Designing a minibinder against NifW

The target is NifW, a nitrogenase stabilizing/protective protein from an unclassified Xanthobacter; the sequence used may cover just one domain.

Target sequence: MSVLETLKSLSSAEEFFSTLQVDYQPEVLQVLRLHILRRMGQYLVSADFEGQSDEEIFTAAQSMLAQAYQDFIKSNPMAERVFKVLKEHDPNREPVPGPKPAFVPLTSLTTGS

Starting binder, 73 residues: KRKEWEEKFRRHSGDYAAFKKVLEKIAKEIESDEEMDEFLDALQEVIQQVEDEELRKRLIRMADSDLMKEIFN

Here is the predicted structure of the unmutated complex.
């Protein structure tokens, strides 16, 4: 069974994380599961798997799920609090607040309105 | 909208079939990413408050499965 067929057969967020071998905190997943899954779907829709092997697809999907998880840790106060407790030390921060990235992919446009 | 959707979900959170119908009806009303975010927030909030562990697990699995189907369709 191919990686994509395996992913299509899954019925829970935990199965996604387990199958793609992406670590997660159960307390974080409990509050963010649907948001993470939605973001993962957005990444999958924009992905082009044409010509890729099962191994390449697995690695890409793994990266997409990991990114979706990290995206929402920063945007949710409950998850952010849990994630912050797990971090022992922030590196020295530069005093310059970063301007928004100069290039923002129009992914928010394709899913906005 | 989030509070209104939470109330509708909570009203039916004791019955799997009724909850599923309300979820599907509200999902069709979503017109923006902001509304989708509010919908998912409301859905997760109410499911987490379901005291019947077996029902709560069924509702969680249903919500995950519905999103996974959208991902692959």
């Amino acid at each position: 069974m191919s990686v994509l067929e395996t992913l299509k057969s899954l019925s829970s967020a935990e199965e996604f994380f387990s199958t793609l071998q992406v670590d997660y905190q159960p307390e974080v997943l409990q509050v963010l599961r649907l948001h993470i899954l939605r973001r993962m779907g957005q990444y999958l829709v924009s992905a082009d798997f044409e010509g890729q092997s099962d191994e390449e697809i697995f690695t890409a999907a793994q990266s997409m799920l990991a990114q979706a998880y990290q995206d929402f840790i920063k945007s949710n106060p409950m998850a952010e609090r849990v994630f912050k407790v797990l971090k022992e030390h922030d590196p020295n921060r530069e005093p310059v607040p970063g301007p928004k990235p100069a290039f923002v992919p129009l992914t928010s446009l394709t899913t906005g309105s | 909208k989030r509070k209104e959707w939470e109330e509708k979900f909570r009203r039916h959170s004791g019955d799997y079939a009724a909850f599923k119908k309300v979820l599907e009806k509200i999902a069709k009303e979503i017109e923006s990413d902001e509304e989708m975010d509010e919908f998912l927030d409301a859905l997760q909030e109410v499911i987490q408050q379901v005291e019947d562990e077996e029902l709560r697990k069924r509702l969680i699995r249903m919500a995950d499965s519905d999103l996974m189907k959208e991902i692959f369709n």

The site is mostly helical, taking in the target's Leu4 to Phe16, with a loop at Leu10 to Ser12, and Gln30 to Val45. The binder faces it with its third and fourth helices. All structures and outcomes here are computed, and none has been tested by experiment. Each design makes replacements in the binder and is compared with the running best, initially the starting sequence.

Is Met68Ile + Ile71Met predicted to compromise recognition of the target?

Result: No, predicted recognition improves, and this becomes the running best. On the fourth helix, Ile68 keeps methionine's contacts with the target's Leu10 to Ser12, Phe16 and Leu37. Met71 still meets the target's Leu37, Gly41 and Leu44 but also reaches its Phe16 and Met40. The longer chain may fill this hydrophobic patch better, though neither replacement is tested alone.

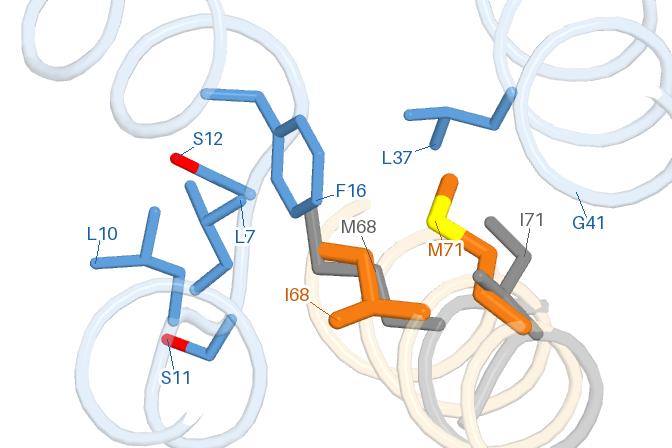
Met68Ile + Ile71Met near the target's Phe16, Leu37 and Gly41, with old side chains gray, new ones orange and target residues blue. The close-ups each come from a single predicted structure, whose polar contacts are dashed; the description keeps to bonds found in a majority of the models.

Does Gln44Asp + Ile60Met bring about stronger predicted binding than that of the running best?

Result: No; predicted binding roughly matches, and the running best stays. Gln44, on the third helix, hydrogen-bonds to the backbone of the target's Gln30 and Val31, which the shorter aspartate only grazes. Met60 lies against the target's Arg33 as isoleucine did. Those hydrogen bonds seem dispensable.

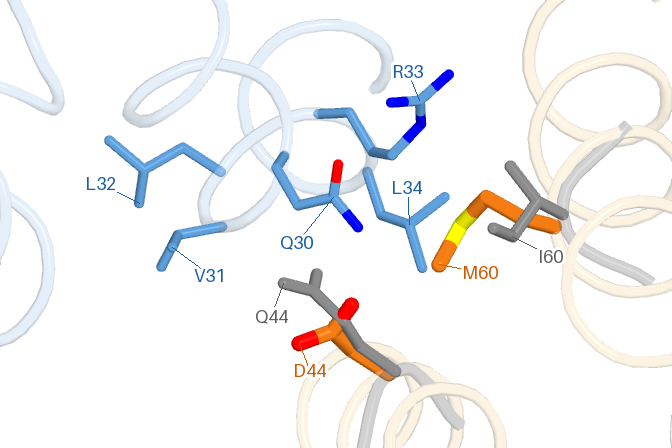
Gln44Asp + Ile60Met beside the target's Gln30 to Leu34.

Say whether Asp37Glu + Arg61Tyr is expected to hurt or help binding.

Result: Neither, so it is not kept. Glu37 loses aspartate's salt bridge to the target's Arg38. Tyr61 retains a hydrogen bond to the target's Ser11 but gives up arginine's salt bridge to Glu15. Either these charge pairs matter little, or a new bond from binder Ser65 to the Ser11 backbone compensates.

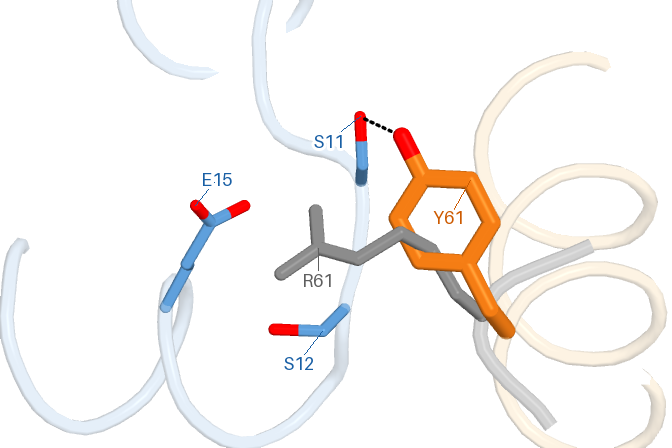
Arg61Tyr with the target's Ser11, Ser12 and Glu15.

Statement: Asp33Gln + Phe72Gln would impair predicted recognition. True?

Result: True, and the pair is dropped. Gln33 trades a salt bridge with the target's Arg38 for hydrogen bonds to Arg38 and Gln42. The binder's Phe72 rested against the target's Leu7, Lys8, Phe16 and Leu44, whereas polar Gln72 engages only Lys8. Lost hydrophobic cover is a plausible cause, although the lost charge may contribute.

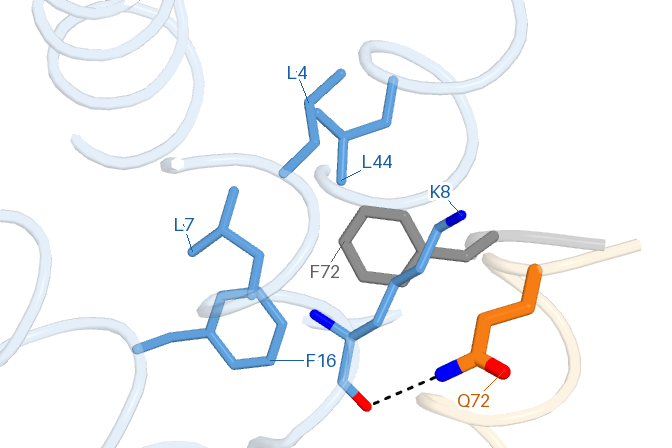
Phe72Gln near the target's Leu7, Lys8, Phe16 and Leu44.

Does Gln44Met + Ser65Gln compromise recognition in the model?

Result: No, modelled recognition improves, and both replacements are carried forward. Met44 exchanges hydrogen bonds to the target's backbone for close contact with its Arg33 and Leu34. Gln65 touches the target's Ser11, as serine did. A nonpolar chain beside Leu34 may explain the gain, but the effects are not separated.

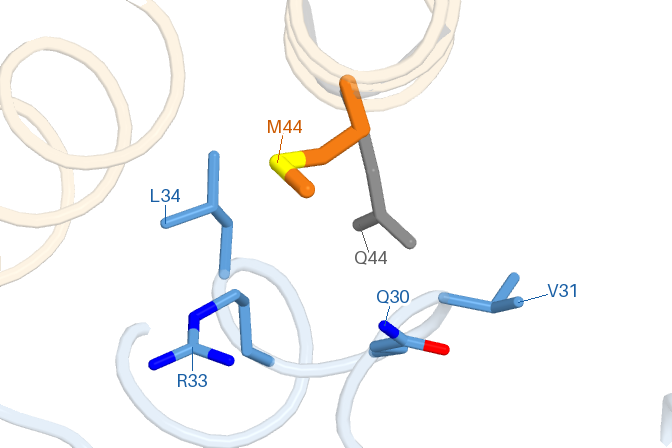
Gln44Met near the target's Gln30, Val31, Arg33 and Leu34, with the old binder laid onto the new pose.

Should Arg11Lys + Asp41Ser bring about stronger predicted binding?

Result: No; the prediction is about level, and the running best stands. Position 11, on the first helix, has no lasting target contact with either residue. Ser41 preserves aspartate's hydrogen bond to the target's His35, suggesting that this bond needs no negative charge.

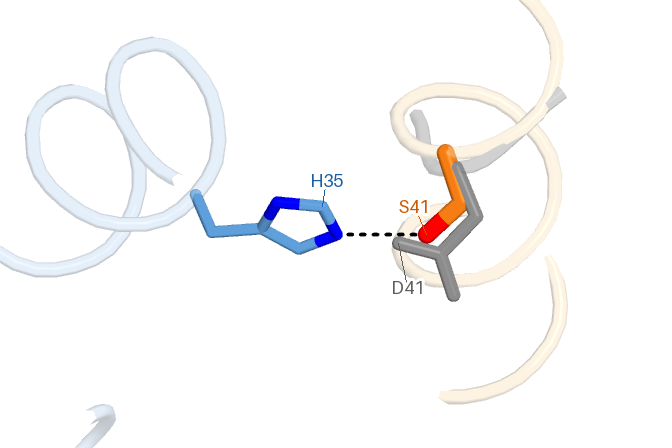
Asp41Ser beside the target's His35.

Say whether Asp64Tyr + Lys69Met hurts or helps predicted binding.

Result: It hurts, and is set aside. Asp64 forms a salt bridge with the target's Arg33 and a hydrogen bond to the Ala13 backbone. Tyr64 loses both and turns to the target's Leu10, Ser11 and Phe16, while Met69 gains contact with Lys8. The binder shifts, and its Leu43 and Ala63 leave the target's Leu34. The bulky ring may displace a well-seated helix.

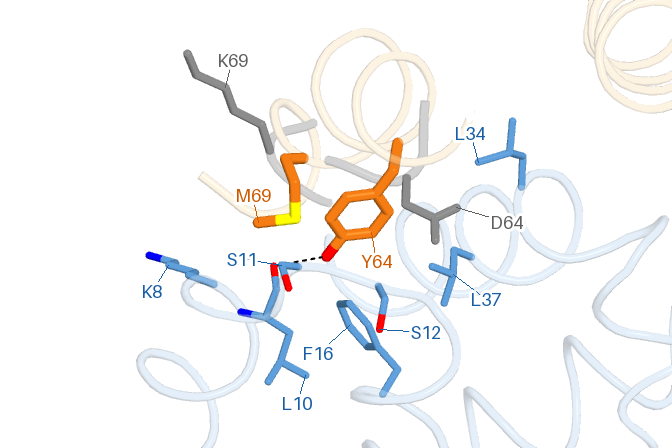
Asp64Tyr + Lys69Met with the target's Lys8, Leu10, Ser11, Phe16 and Leu37.

Statement: Lys1Ser + Leu67Val would impair recognition as modelled. True?

Result: Not true; modelled recognition improves, giving a new running best. Position 1 makes no stable target contact before or after. Val67 keeps leucine's contacts with the target's Leu34 and Leu37 and adds Arg38. A smaller side chain may let the helices sit closer, though an indirect effect of Ser1 remains possible.

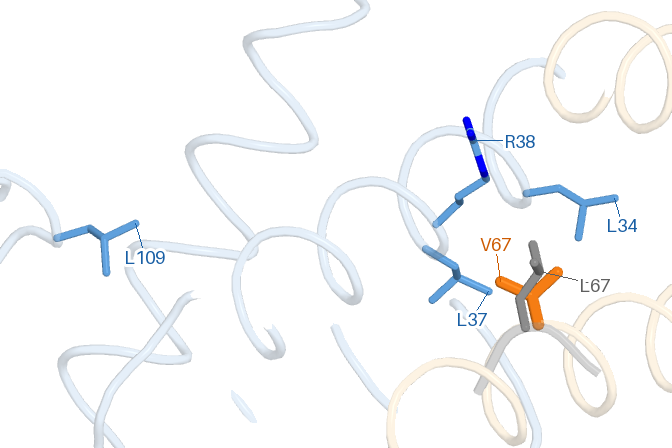
Leu67Val among the target's Leu34, Leu37 and Arg38.

Is Asp37Ala + Ile60Thr expected to compromise recognition?

Result: No, predicted recognition is essentially unaffected, and neither replacement is kept. Ala37 cannot form the salt bridge to the target's Arg38 and only brushes His35. Thr60 still meets the target's Arg33. Again the charge at binder position 37 looks expendable.

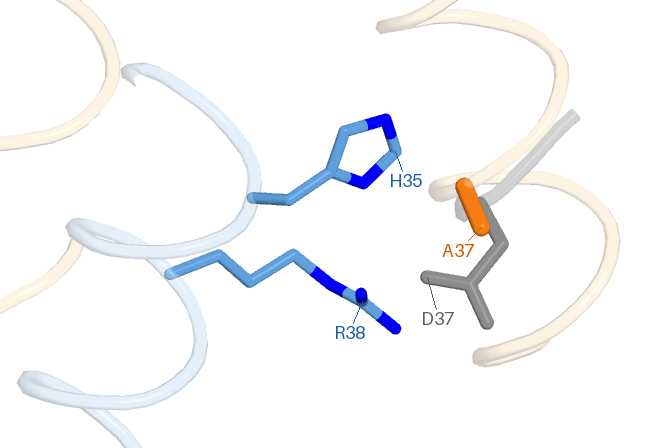
Asp37Ala near the target's His35 and Arg38.

Does Leu40Met + Ala63Phe bring about stronger binding in the prediction?

Result: No, predicted binding weakens, so the running best remains. Met40 touches the target's Leu34, His35 and Arg38 as leucine did, and Phe63 stays against Leu34. However, binder Val67 loses Leu34 and binder Asp37 loses its salt bridge. A large ring replacing alanine may crowd the space around Leu34.

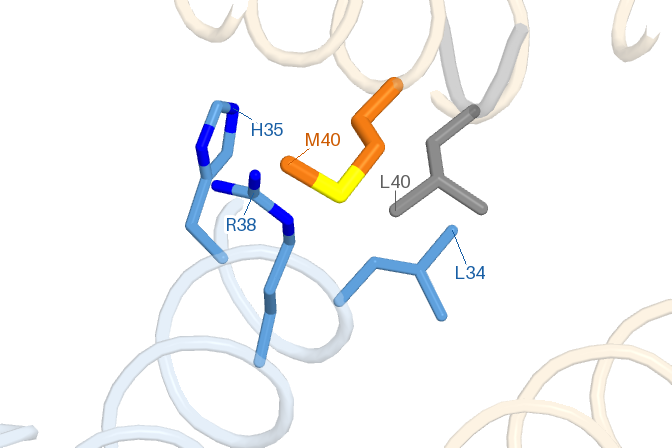
Leu40Met with the target's Leu34, His35 and Arg38.

Say whether Ile60Tyr + Phe72Ile should hurt or help modelled binding.

Result: It hurts badly and is discarded. Tyr60 keeps the contact with the target's Arg33. Ile72 retains the target's Lys8 but loses Leu7 and Leu44, and neighboring Met71 comes away from the target's Leu37 and Leu44. Hydrophobicity alone seems insufficient at position 72 without the ring's reach.

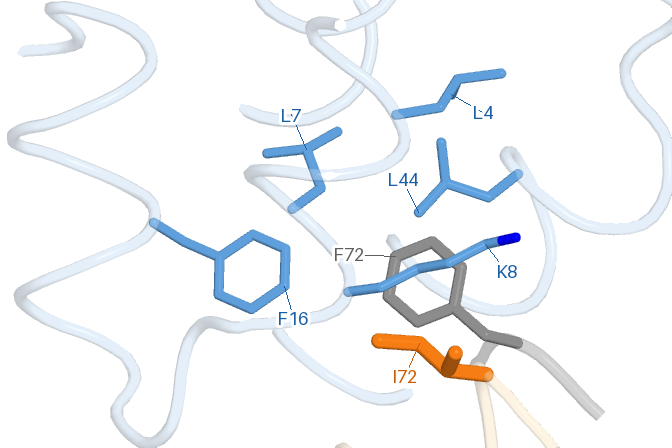
Phe72Ile near the target's Leu7, Lys8 and Leu44.

Statement: Leu43Ser + Asp64Pro would impair predicted recognition. True?

Result: True, severely, and the design is dropped. No reliable bound arrangement emerges, so new contacts cannot be described. Serine removes a hydrophobic partner of the target's Leu34. Proline removes the charge that paired with the target's Arg33 and tends to disrupt helices. Either could be responsible.

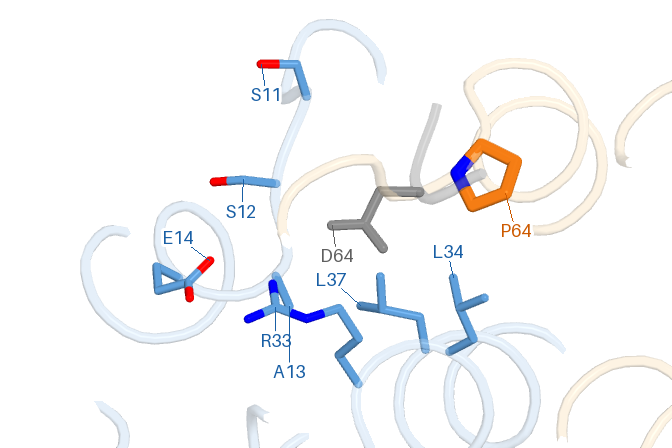
Asp64Pro near the target's Ser12, Ala13, Arg33 and Leu37.

Does Asp37Thr + Phe72Ile compromise computed recognition?

Result: Yes, computed recognition is compromised, and the running best stays. Thr37 loses the salt bridge to the target's Arg38, and Ile72 again reaches only Lys8. Since losing that bridge was tolerated earlier, the missing ring is the likelier cause. The drop is smaller than with Ile60Tyr + Phe72Ile, hinting that Tyr60 carried its own cost.

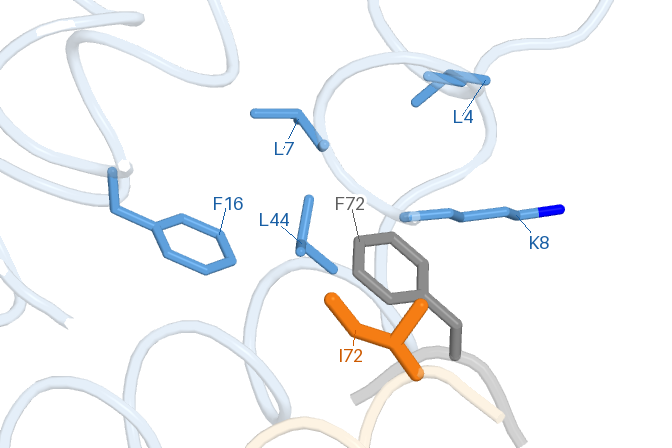
Phe72Ile with the target's Leu7, Lys8, Phe16 and Leu44.

Does Lys21Arg + Gln65Glu bring about stronger modelled binding?

Result: No; modelled binding is much the same, and the pair is not adopted. Position 21, on the second helix, makes no persistent target contact either way. Glu65 touches the target's Ser11 as glutamine did, its charge finding no evident partner.

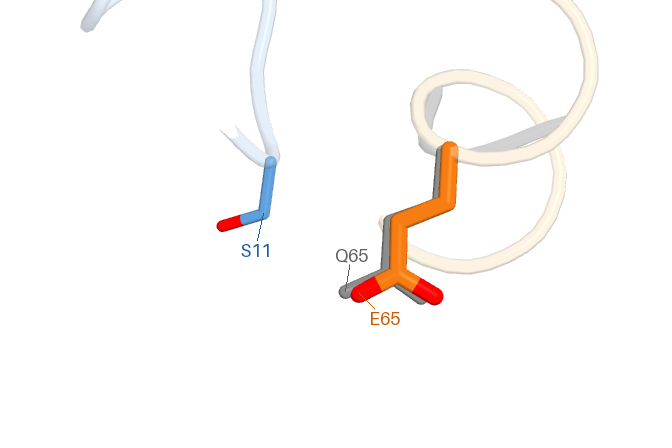
Gln65Glu beside the target's Ser11.

Say whether Asp37Ala + Ala42Gly is predicted to hurt or help binding.

Result: It hurts, and is not kept. Ala37 again forfeits the salt bridge to the target's Arg38, a change tolerated alongside Ile60Thr. Position 42 has no lasting target contact, so contacts do not explain the difference. Flexible glycine may destabilize the third helix.

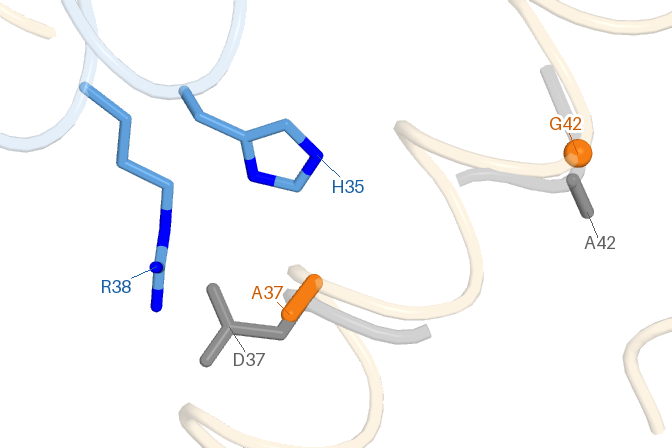
Asp37Ala + Ala42Gly with the target's His35 and Arg38.

Statement: Asp64Pro + Ile68Lys would impair recognition in the model. True?

Result: True, modelled recognition suffers greatly, and the running best is retained. Once more the complex cannot be placed with confidence. Proline removes the bonds to the target's Ala13 and Arg33 and may bend the fourth helix. Lysine puts a charge where isoleucine met the target's nonpolar Phe16 and Leu37.

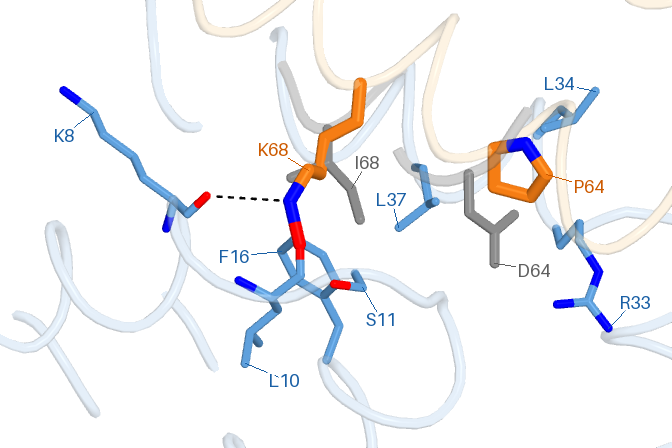
Asp64Pro + Ile68Lys near the target's Phe16, Arg33 and Leu37.

Is Asp37Tyr + Leu40Met predicted to compromise recognition?

Result: No, predicted recognition improves, and this becomes the running best. In place of the salt bridge, Tyr37 lies against the target's His35, Arg38 and Phe72 and hydrogen-bonds to Arg38 and Gln42, with a backbone hydrogen bond to His35. Met40 keeps leucine's partners. Tyrosine's broad ring and polar tip probably drive the gain, though it is never tried alone.

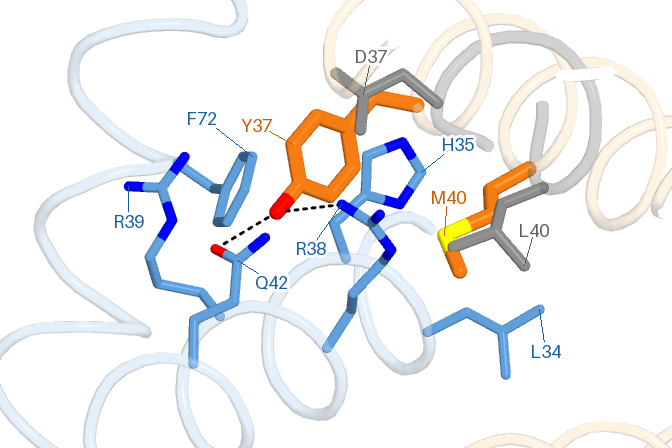
Asp37Tyr + Leu40Met with the target's His35, Arg38, Gln42 and Phe72.

Does Asp33Phe + Met36Ile bring about stronger predicted binding?

Result: No, predicted binding weakens sharply, and the pair is dropped. Phe33 and Ile36 both touch the target's Arg38, but aspartate's salt bridge to it and hydrogen bond to Gln42 disappear. Binder Tyr37 also loses its bonds to His35 and Gln42. This suggests a polar network that nonpolar contact cannot replace.

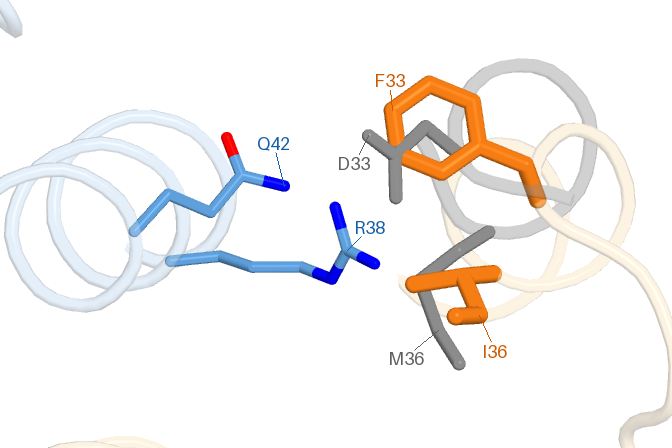
Asp33Phe + Met36Ile beside the target's Arg38 and Gln42.

The overall best design carries Lys1Ser + Asp37Tyr + Leu40Met + Gln44Met + Ser65Gln + Leu67Val + Met68Ile + Ile71Met. Its interface is modelled with confidence, and its predicted binding is far better than that of the start.

Final sequence: SRKEWEEKFRRHSGDYAAFKKVLEKIAKEIESDEEMYEFMDALMEVIQQVEDEELRKRLIRMADQDVIKEMFN

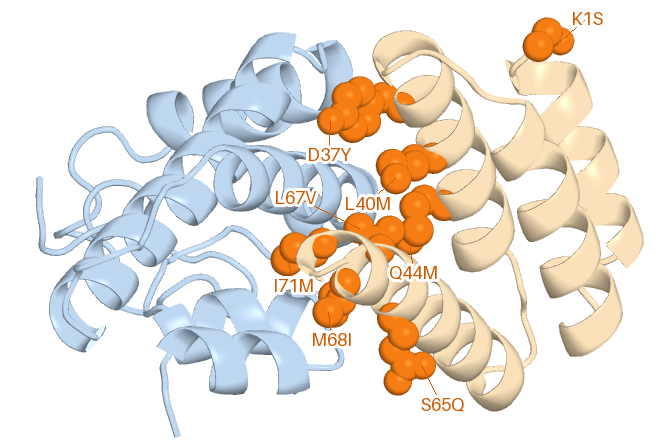
The whole final complex, with the target pale blue, the binder pale orange and side chains that differ from the start as orange spheres.

For this target, the predictions favor nonpolar side chains of fitting size along the interface. On the binder, Ile68, flexible Met71 and aromatic Phe72 cover the patch formed by the target's Leu7, Phe16, Leu37 and Leu44. Binder Met40, Leu43 and Met44, with small Ala63 and Val67, surround the target's Leu34.

The target's arginines appear to want polar partners: binder Asp64 for Arg33, and Asp33 with Tyr37 for Arg38 and nearby Gln42. Binder position 41 accepts aspartate or serine, 60 accepts isoleucine, methionine or threonine, and 65 accepts glutamine or glutamate.

Because replacements came in pairs, individual blame is uncertain. Still, the predictions argue against losing the ring at binder position 72 or the acids at 33 and 64, adding bulky rings at 60 or 63, putting serine at 43 or lysine at 68, and placing proline or glycine within the interface helices.